# An antibody Fv against a cold-shock protein

Target, a cold-shock protein: MATGTVKWFNATKGFGFIQPDAGGADVFVHISAVERAGLRSLADGQKVSYEVEQDRRTGKSSAGNLQAI

Starting Fv (heavy chain H:, light chain L:, each numbered sequentially): VH: QVQLVQSGAEVKKPGSSVKVSCKASGGIFDVYLDSWVRQAPGQGLEWMGGILNIDGDTNYAQKFQGRVTITADESTSTAYMELSSLRSEDTAVYYCAREYIYEDGKRFWGQGTLVTVSS VL: DIVMTQSPDSLAVSLGERATINCKSSQSLYDSLYGKNGLAWYQQKPGQPPKLLIYWASSRKSGVPDRFSGSGSGTDFTLTISSLQAEDVAVYYCQQYYLVRRTFGQGTKVEIK

A model of the two together, with the target as the first chain:
């Protein structure tokens, strides 16, 4: 489990990025993960917990098991 | 509904470059990979590379690394593929294709662009 | 890159008979993040772009006739046309999308015997 701060999220485009508390590269988050967490959107600066998932189809790390904290 | 419309056919000399455009209309705001796929006469489909819309990150098939450059212009909804140092074996139909990563089965293809490389 | 090998390269099948096309990948296409295999099947007719038939190895795209079915997992996949129709004469391609660097099989030409 990791924690971070939403860097930005664009609900119209359906994705955004989380800045990890531990540092390192920003983590991609898709609106589908936000909806699975029972949230409508994310706000810039919002604190979240998540799991880093490696998505081989895009070559990107992405946030799963998202929760507002 | 997404429509992908490609630029017209081109005739090129060996050693030159070609840049093919692919303009998208319609579609949804979501994550997609815009890929380029070529097909030489009588041959199979060959994936060349792609660009992700989320950050413009590119990935190229190893065969084309160093010769192909894929770009996108969000303001015109247009993707581009440039192939340099052309050879006669680069004669092919070049397709653009869009895959919506999080929308299963949403894959769209352009009409294809014939590039002929001859001396 | 993942190598996709189809067999046979071509086949001739009588109208109404079953056509079977195999696709083998050089590594497993099972994506544990999605619980599915990143394998698609395309149909291509002369002068046309490819048309998606099957995604996630076995999911039929909407509008594709029921006679088309996909099966398999891991490294071995099959496209089956249960009762070949005249309009099914085409070249069929498998494509892995397990990795961002996609690859296609070499294609299988299906003809009427």
């Amino acid at each position: 489990m990791a924690t971070g701060t939403v860097k930005w999220f664009n609900a119209t485009k359906g994705f955004g990025f989380i800045q990890p508390d531990a540092g390192g590269a920003d983590v991609f988050v898709h609106i589908s993960a936000v909806e699975r967490a029972g949230l409508r959107s994310l706000a810039d600066g919002q604190k979240v917990s998540y799991e880093v998932e490696q998505d081989r189809r895009t070559g990107k790390s992405s946030a799963g098991n998202l929760q507002a904290i | 509904q997404v429509q992908l419309v490609q630029s017209g056919a081109e005739v090129k000399k060996p050693g030159s470059s070609v840049k093919v455009s692919c303009k998208a209309s319609g579609g949804i705001f979501d994550v997609y990979l815009d890929s380029w796929v070529r097909q030489a006469p009588g041959q199979g489909l060959e994936w060349m590379g792609g660009i992700l819309n989320i950050d413009g990150d590119t990935n190229y098939a190893q065969k084309f690394q160093g010769r192909v450059t894929i770009t996108a212009d969000e303001s015109t909804s247009t993707a581009y593929m440039e192939l340099s140092s052309l050879r006669s074996e680069d004669t092919a139909v070049y397709y653009c294709a869009r895959e919506y990563i999080y929308e299963d089965g949403k894959r769209f293809w352009g009409q294809g662009t014939l590039v002929t490389v001859s001396s | 890159d993942i190598v996709m090998t189809q067999s046979p390269d071509s086949l001739a099948v009588s109208l109404g008979e079953r056509a079977t096309i195999n696709c083998k990948s050089s590594q497993s296409l099972y994506d544990s993040l999605y619980g599915k295999n990143g394998l698609a099947w395309y149909q291509q007719k002369p002068g046309q772009p490819p048309k998606l038939l099957i995604y996630w190895a076995s999911s039929r795209k909407s509008g594709v006739p029921d006679r088309f079915s996909g099966s398999g997992s891991g490294t071995d996949f099959t496209l089956t046309i249960s009762s070949l129709q005249a309009e099914d004469v085409a070249v069929y391609y498998c494509q892995q999308y397990y990795l961002v660097r996609r690859t296609f099989g070499q294609g299988t030409k299906v003809e009427i015997k």

All structures and binding outcomes here came from computation, and none was measured.

## The CDR3 loops and their neighbors

Round 1 tried H:Y102->R + L:V100->M. In CDR-H3, H:Y102 lay against F28 and H30 on the target's sheet (target residues carry no prefix). In CDR-L3, L:V100 touched R57 and T58 and hydrogen-bonded to R56, backbone to backbone. Predicted binding was weaker, and the starting sequence remained the working design.

The arginine kept H30, reached I31 and paired with E35, but left F28, while the methionine lost R57. The H:D30 hydrogen bond to H30 and a salt bridge from framework H:E74 to K13 also disappeared. The new ion pair apparently could not cover these losses.

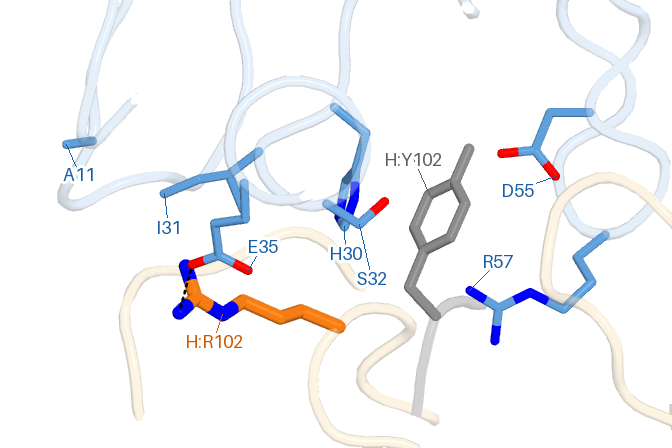
H:Y102->R near H30, I31 and E35, with the old side chain gray, the new one orange and target residues blue. In every panel, a dashed line is a polar contact in that particular model; the text follows the consensus of the predictions, so the two can differ.

Round 2 combined L:Y34->L + L:Y98->I. L:Y34, in CDR-L1, packed against and hydrogen-bonded to D55 and R57, and L:Y98, in CDR-L3, did the same with R56. Predicted binding hardly moved, so neither was kept. The aliphatic side chains still touched their arginines without those hydrogen bonds, and H:Y102 picked up a bond to D55, which may have compensated.

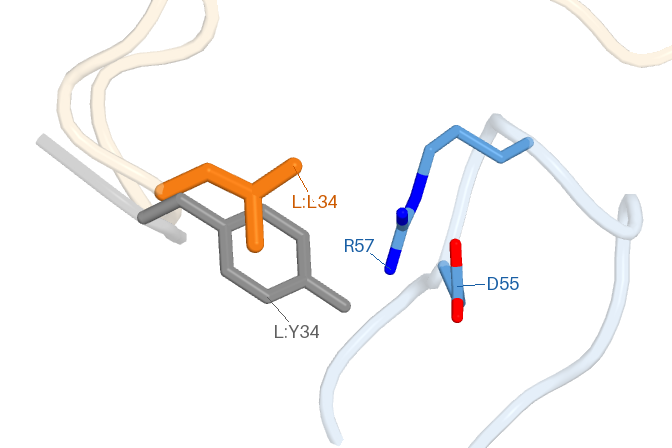
L:Y34->L beside D55 and R57.

In round 3, H:Y102->H + L:L99->I altered the ring on F28 and H30 and a CDR-L3 leucine resting on R56. The predicted effect was neutral, and the working design stood. Histidine retained only H30, isoleucine just grazed R56 and R57, and the H:E74 salt bridge went again. Losing F28 or that bridge therefore seemed insufficient to explain round 1.

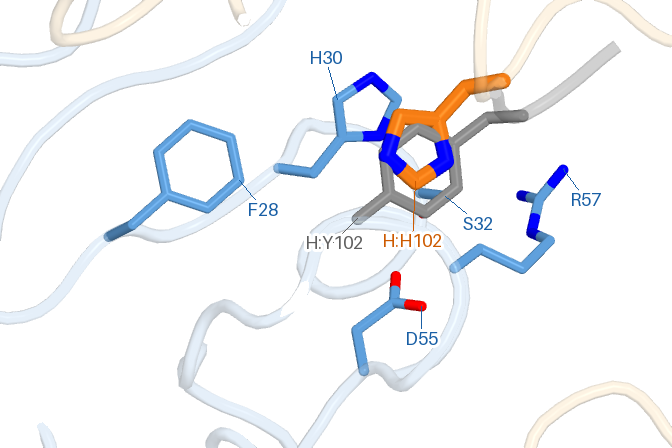
H:Y102->H near F28 and H30.

## CDR-H2 and the target loop around R57

Round 4 brought H:L52->E + L:L99->M. H:L52, in CDR-H2, sat against T58 and K60, and L:L99 against R56. Predicted binding stayed level, and both were dropped. The glutamate kept T58 and formed a salt bridge with K60, while the methionine made only glancing contacts. K60 already paired with H:D55 and H:D57, so more negative charge probably had little to add.

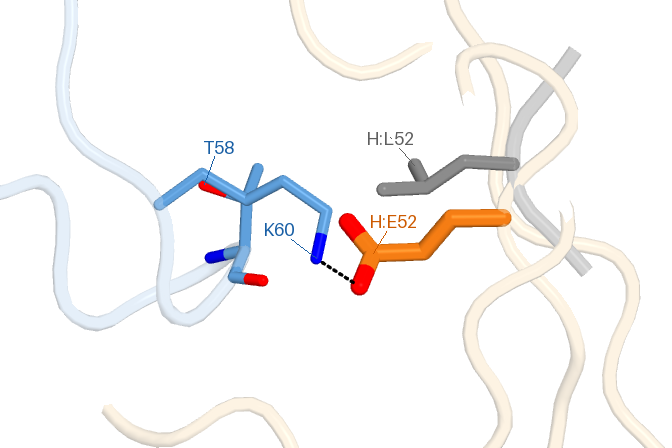
H:L52->E beside T58 and K60.

Round 5 tested H:L52->N + L:L33->T, replacing the leucine on T58 and K60 and a CDR-L1 leucine lying over E53 and D55. There was no clear change in predicted binding, and nothing was adopted. Asparagine only brushed K60, threonine had no lasting contact, and packing on F15 and F28 thinned. The contacts did not explain why this cost so little.

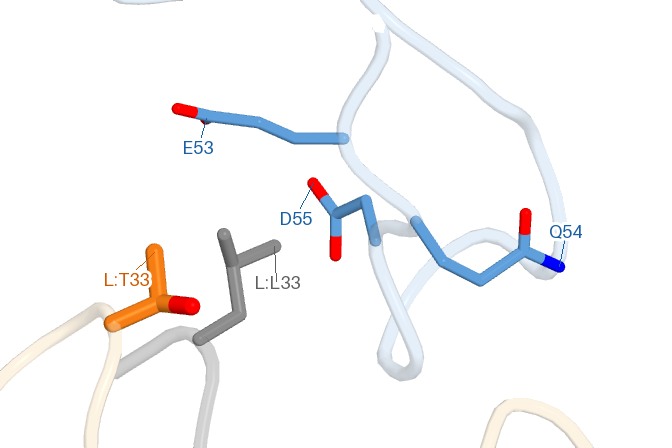
L:L33->T near E53, Q54 and D55.

For round 6, H:Y102->N + L:V100->H revisited the tyrosine on F28 and H30 and the valine on R57 and T58. The predicted effect was negative, and the pair was discarded. Asparagine hydrogen-bonded to H30 but did not reach F28. Histidine preserved the backbone bond and T58 but lost R57. As in round 1, a larger side chain at L:100 may have fitted poorly, though the replacement at H:102 could also have been responsible.

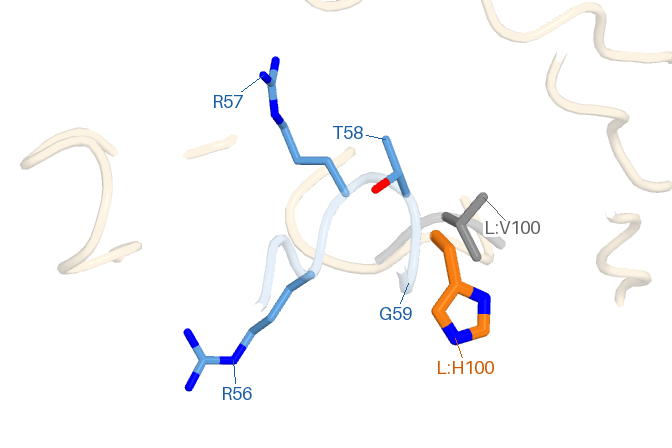
L:V100->H against the target segment from R56 to G59.

Round 7 made the single replacement L:Y98->F, at the tyrosine that packed on and hydrogen-bonded to R56. Predicted binding was essentially unchanged, leaving the working design as it was. The ring still lay against the arginine, which suggested that the hydroxyl contributed little.

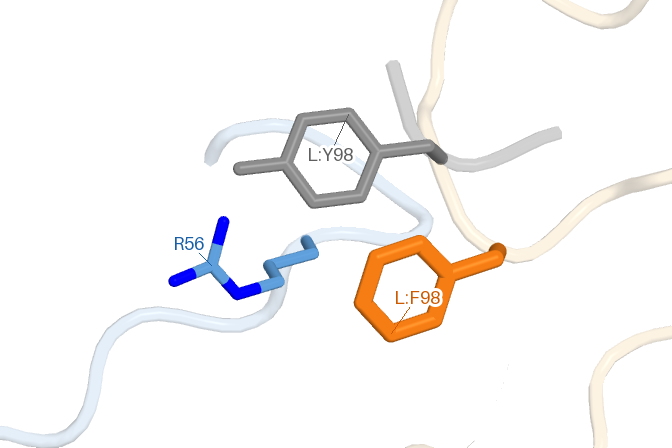
L:Y98->F beside R56.

## CDR-H1 and the aromatic face

Round 8 introduced H:F29->S + H:V31->I in CDR-H1, where H:F29 touched T12 and H:V31 touched F15 and F28. Predicted binding was stronger, and this became the working design.

The serine lay against K13, the isoleucine rested on F28 alone, and H:I54 in CDR-H2 extended its packing to F17. Exposed phenylalanines make good partners for branched aliphatic side chains, so the heavy chain may have settled better onto this face. Neither replacement could be credited separately.

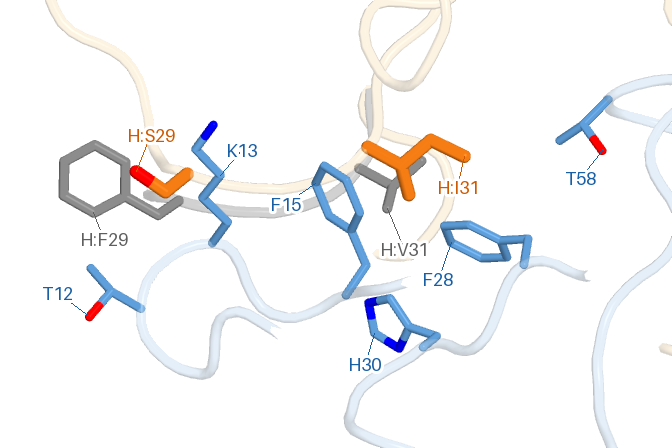
H:F29->S + H:V31->I near T12, K13, F15 and F28.

## CDR-H3 and the surroundings of R57

In round 9 the replacement was H:G105->E, at a CDR-H3 glycine with no persistent target contact. Its predicted effect was negligible, and it was not retained. The glutamate also stayed clear of the target. Neighboring H:D104 gained a salt bridge with R57, apparently without net benefit.

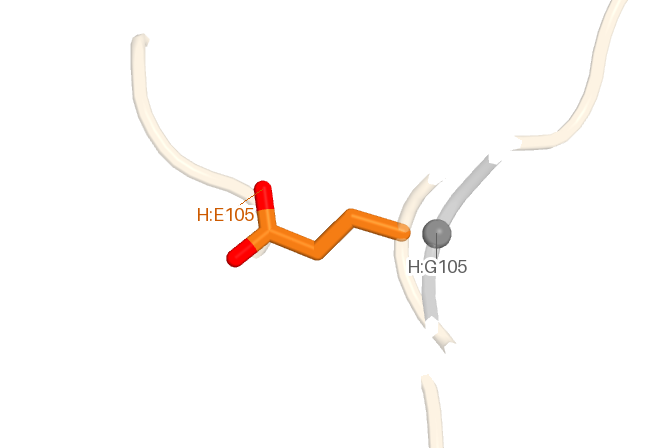
H:G105->E, with no target residue close enough to draw.

Round 10 tried H:R107->F at another CDR-H3 position without a stable contact. The predicted effect was positive, and the phenylalanine joined the working design. It only skimmed R57, but H:I101 now packed against that arginine as well as bonding to it through the backbone. Removing a positive charge near R57, or reshaping CDR-H3 around it, could have accounted for the gain.

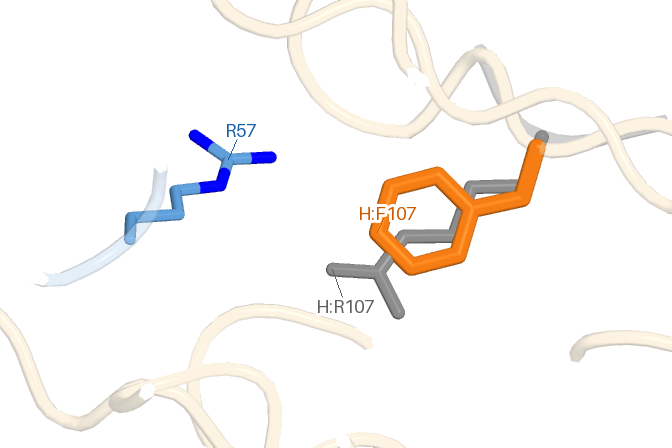
H:R107->F near R57.

Round 11 examined L:Y34->N, at the tyrosine then bonded to D55 and packed against D55 and R57. Predicted binding weakened, so the tyrosine stayed. Asparagine scarcely reached R57, and H:I101 lost its packing there. Since leucine had been tolerated in round 2, albeit in a pair, the position probably needed some bulk more than it needed a hydroxyl.

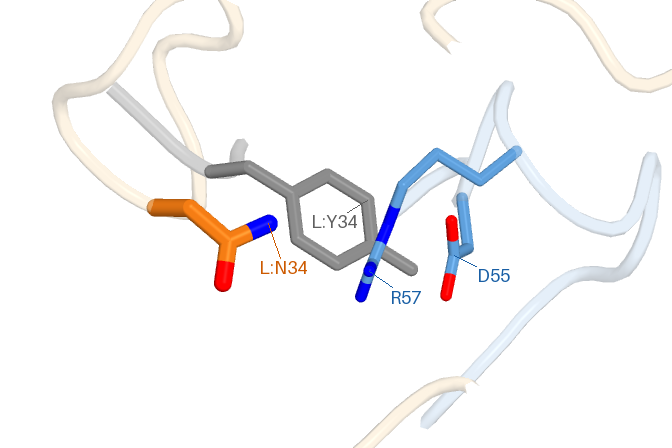
L:Y34->N beside D55 and R57.

## CDR-H2 and the target's sheet

Round 12 shortened the leucine on T58 and K60 with H:L52->V. The result was weaker predicted binding, and the replacement was rejected. Valine kept K60 and lost T58, but so had asparagine in round 5 without a clear penalty. Branching next to the backbone may have been the difficulty, although the contacts did not settle it.

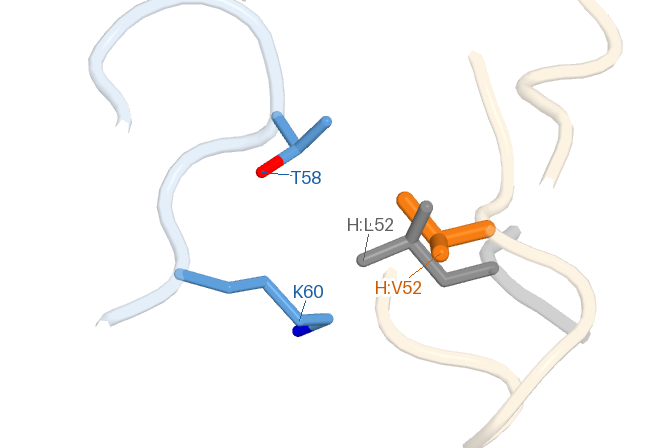
H:L52->V near T58 and K60.

Round 13 paired H:I54->W + L:W56->D. H:I54 covered F15, F17 and F28, and L:W56, in CDR-L2, lay against R57. Predicted binding was much weaker, and neither went forward.

The new tryptophan kept the phenylalanines and added K60, but the aspartate hardly met R57 despite its opposite charge. R57 also lost its backbone bond and packing with H:I101, along with a salt bridge to H:E99. Its pocket seemed to have loosened, whether through removal of an aromatic wall or through extra bulk at H:54.

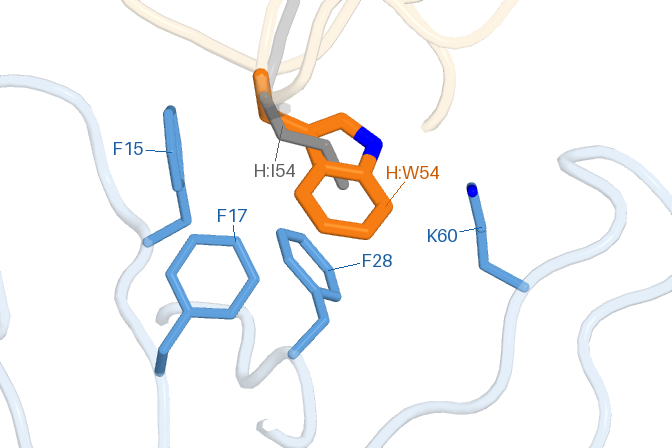
H:I54->W over F15, F17, F28 and K60.

Round 14 applied H:L52->F + H:Y102->F to the leucine on T58 and K60 and the tyrosine on F28 and H30. The predicted effect was strongly negative, and the working design was unchanged. Both phenylalanines kept the same partners, so the contacts offered no explanation. Crowding at H:52 was plausible, as was a need for some polar group at H:102.

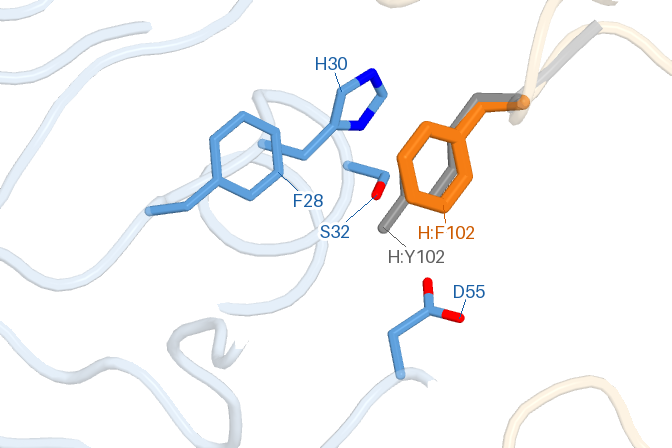
H:Y102->F near F28, H30 and D55.

## The CDR1 loops and the rim of the interface

Round 15 tested H:S29->L + L:Y34->H. The serine touched K13, and the tyrosine held D55 and R57. Predicted binding came out about the same, and the pair was set aside. Leucine grazed T12 and K13, and histidine grazed D55 and R57. L:W56 lost its packing on R57 while H:E99 gained some. That exchange, or the ring's remaining bulk, may explain why histidine fared better than asparagine.

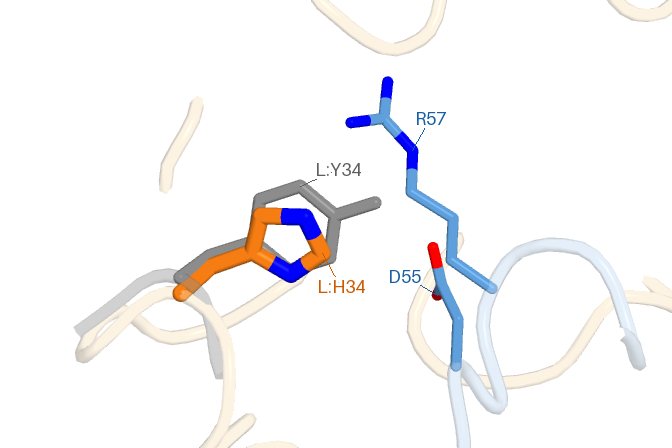
L:Y34->H beside D55 and R57.

In round 16 the replacements were H:E103->K + L:Y98->F. The CDR-H3 glutamate had no regular target contact. The tyrosine packed on and hydrogen-bonded to R56, and also made a backbone bond with R57. Predicted binding strengthened, and both entered the working design.

The phenylalanine kept the packing and the backbone bond, while the lysine stayed off the target. L:Y98->F alone had been neutral in round 7, which pointed toward an indirect effect of the charge reversal. That test had used an earlier design, however, and no new contact explained the gain.

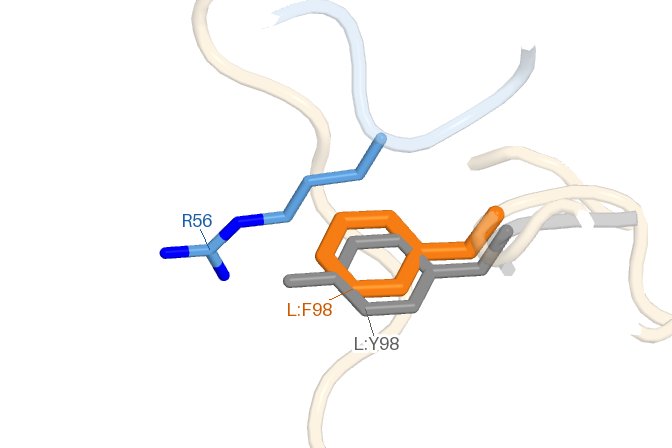
L:Y98->F against R56.

Round 17 tried H:D30->R + L:F98->Y. The CDR-H1 aspartate packed against and hydrogen-bonded to the target's H30, and the phenylalanine lay on R56. Predicted binding became far weaker, and both were discarded. The arginine left H30 and only brushed T12, K13 and I31, whereas the tyrosine kept the same contacts as phenylalanine. The likelier cause was losing the histidine's partner while bringing positive charge toward K13.

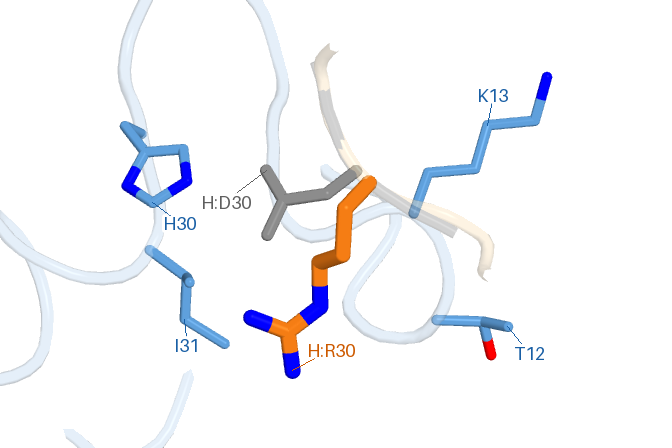
H:D30->R near T12, K13, H30 and I31.

Round 18 made the replacement L:D31->Y, at a CDR-L1 aspartate close to the like charge of the target's D55. The predicted effect was large and negative, so the aspartate remained. The tyrosine packed on R57 and bonded to its backbone, but the H:E99 salt bridge to R57 broke, and L:L33 and L:Y34 lost packing and a hydrogen bond, respectively, with D55. The ring had probably intruded on an arrangement worth more than the repulsion it relieved.

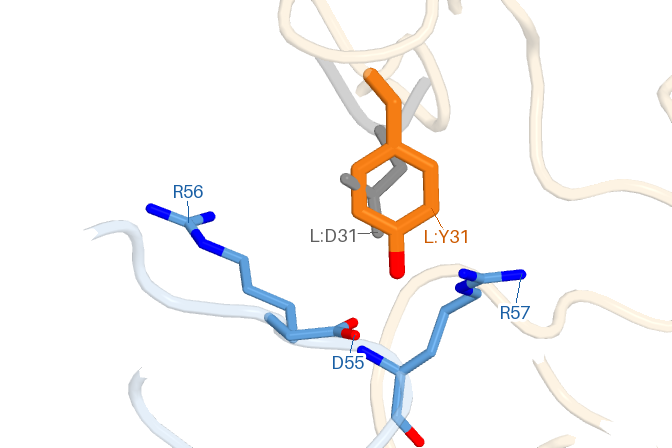
L:D31->Y beside D55, R56 and R57.

## The resulting Fv

The best design was the one from round 16, carrying H:F29->S + H:V31->I + H:E103->K + H:R107->F + L:Y98->F. Its predicted binding was far stronger than that of the start, and its interface was modelled with confidence.

Final sequence: VH: QVQLVQSGAEVKKPGSSVKVSCKASGGISDIYLDSWVRQAPGQGLEWMGGILNIDGDTNYAQKFQGRVTITADESTSTAYMELSSLRSEDTAVYYCAREYIYKDGKFFWGQGTLVTVSS VL: DIVMTQSPDSLAVSLGERATINCKSSQSLYDSLYGKNGLAWYQQKPGQPPKLLIYWASSRKSGVPDRFSGSGSGTDFTLTISSLQAEDVAVYYCQQYFLVRRTFGQGTKVEIK

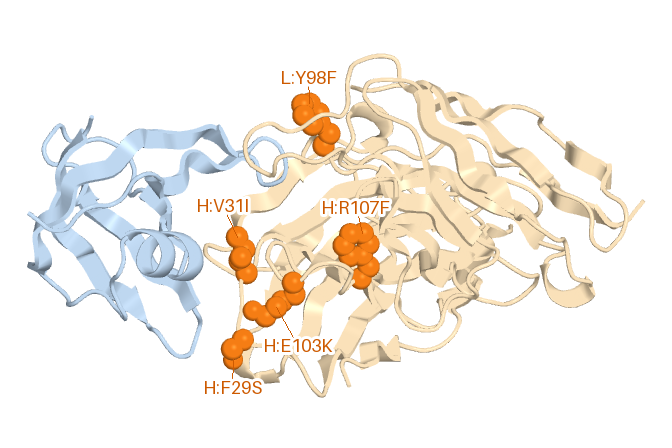
The whole final complex, with the target pale blue, the binder pale orange and the side chains that differ from the start as orange spheres.

## What this target wants

The predictions favored a close enclosure of the loop from R56 to T58. R57 was surrounded by aromatic side chains at L:34, L:56 and L:97, an isoleucine at H:101 and an acid at H:99, and the loop was also held by backbone hydrogen bonds. R56 suited the ring at L:98, which did not need a hydroxyl. Phenylalanine was preferred to arginine at H:107, and a compact valine was the safest choice at L:100.

On the sheet, the favored design placed isoleucines at H:31 and H:54 on the phenylalanine patch, with H:D30 and H:Y102 meeting H30. K60 was served by the aspartates at H:55 and H:57, and no replacement improved on the leucine at H:52.

The predictions argued against a bulky ring at L:31, asparagine at L:34 and valine at H:52. With less certainty, because they came in pairs, they also disfavored arginine at H:30, large aromatics at H:52 or H:54, and loss of the tryptophan at L:56 or the hydroxyl at H:102. Added salt bridges brought no predicted gain, and the improvements came from replacements that left the existing hold on R57, H30 and K60 intact.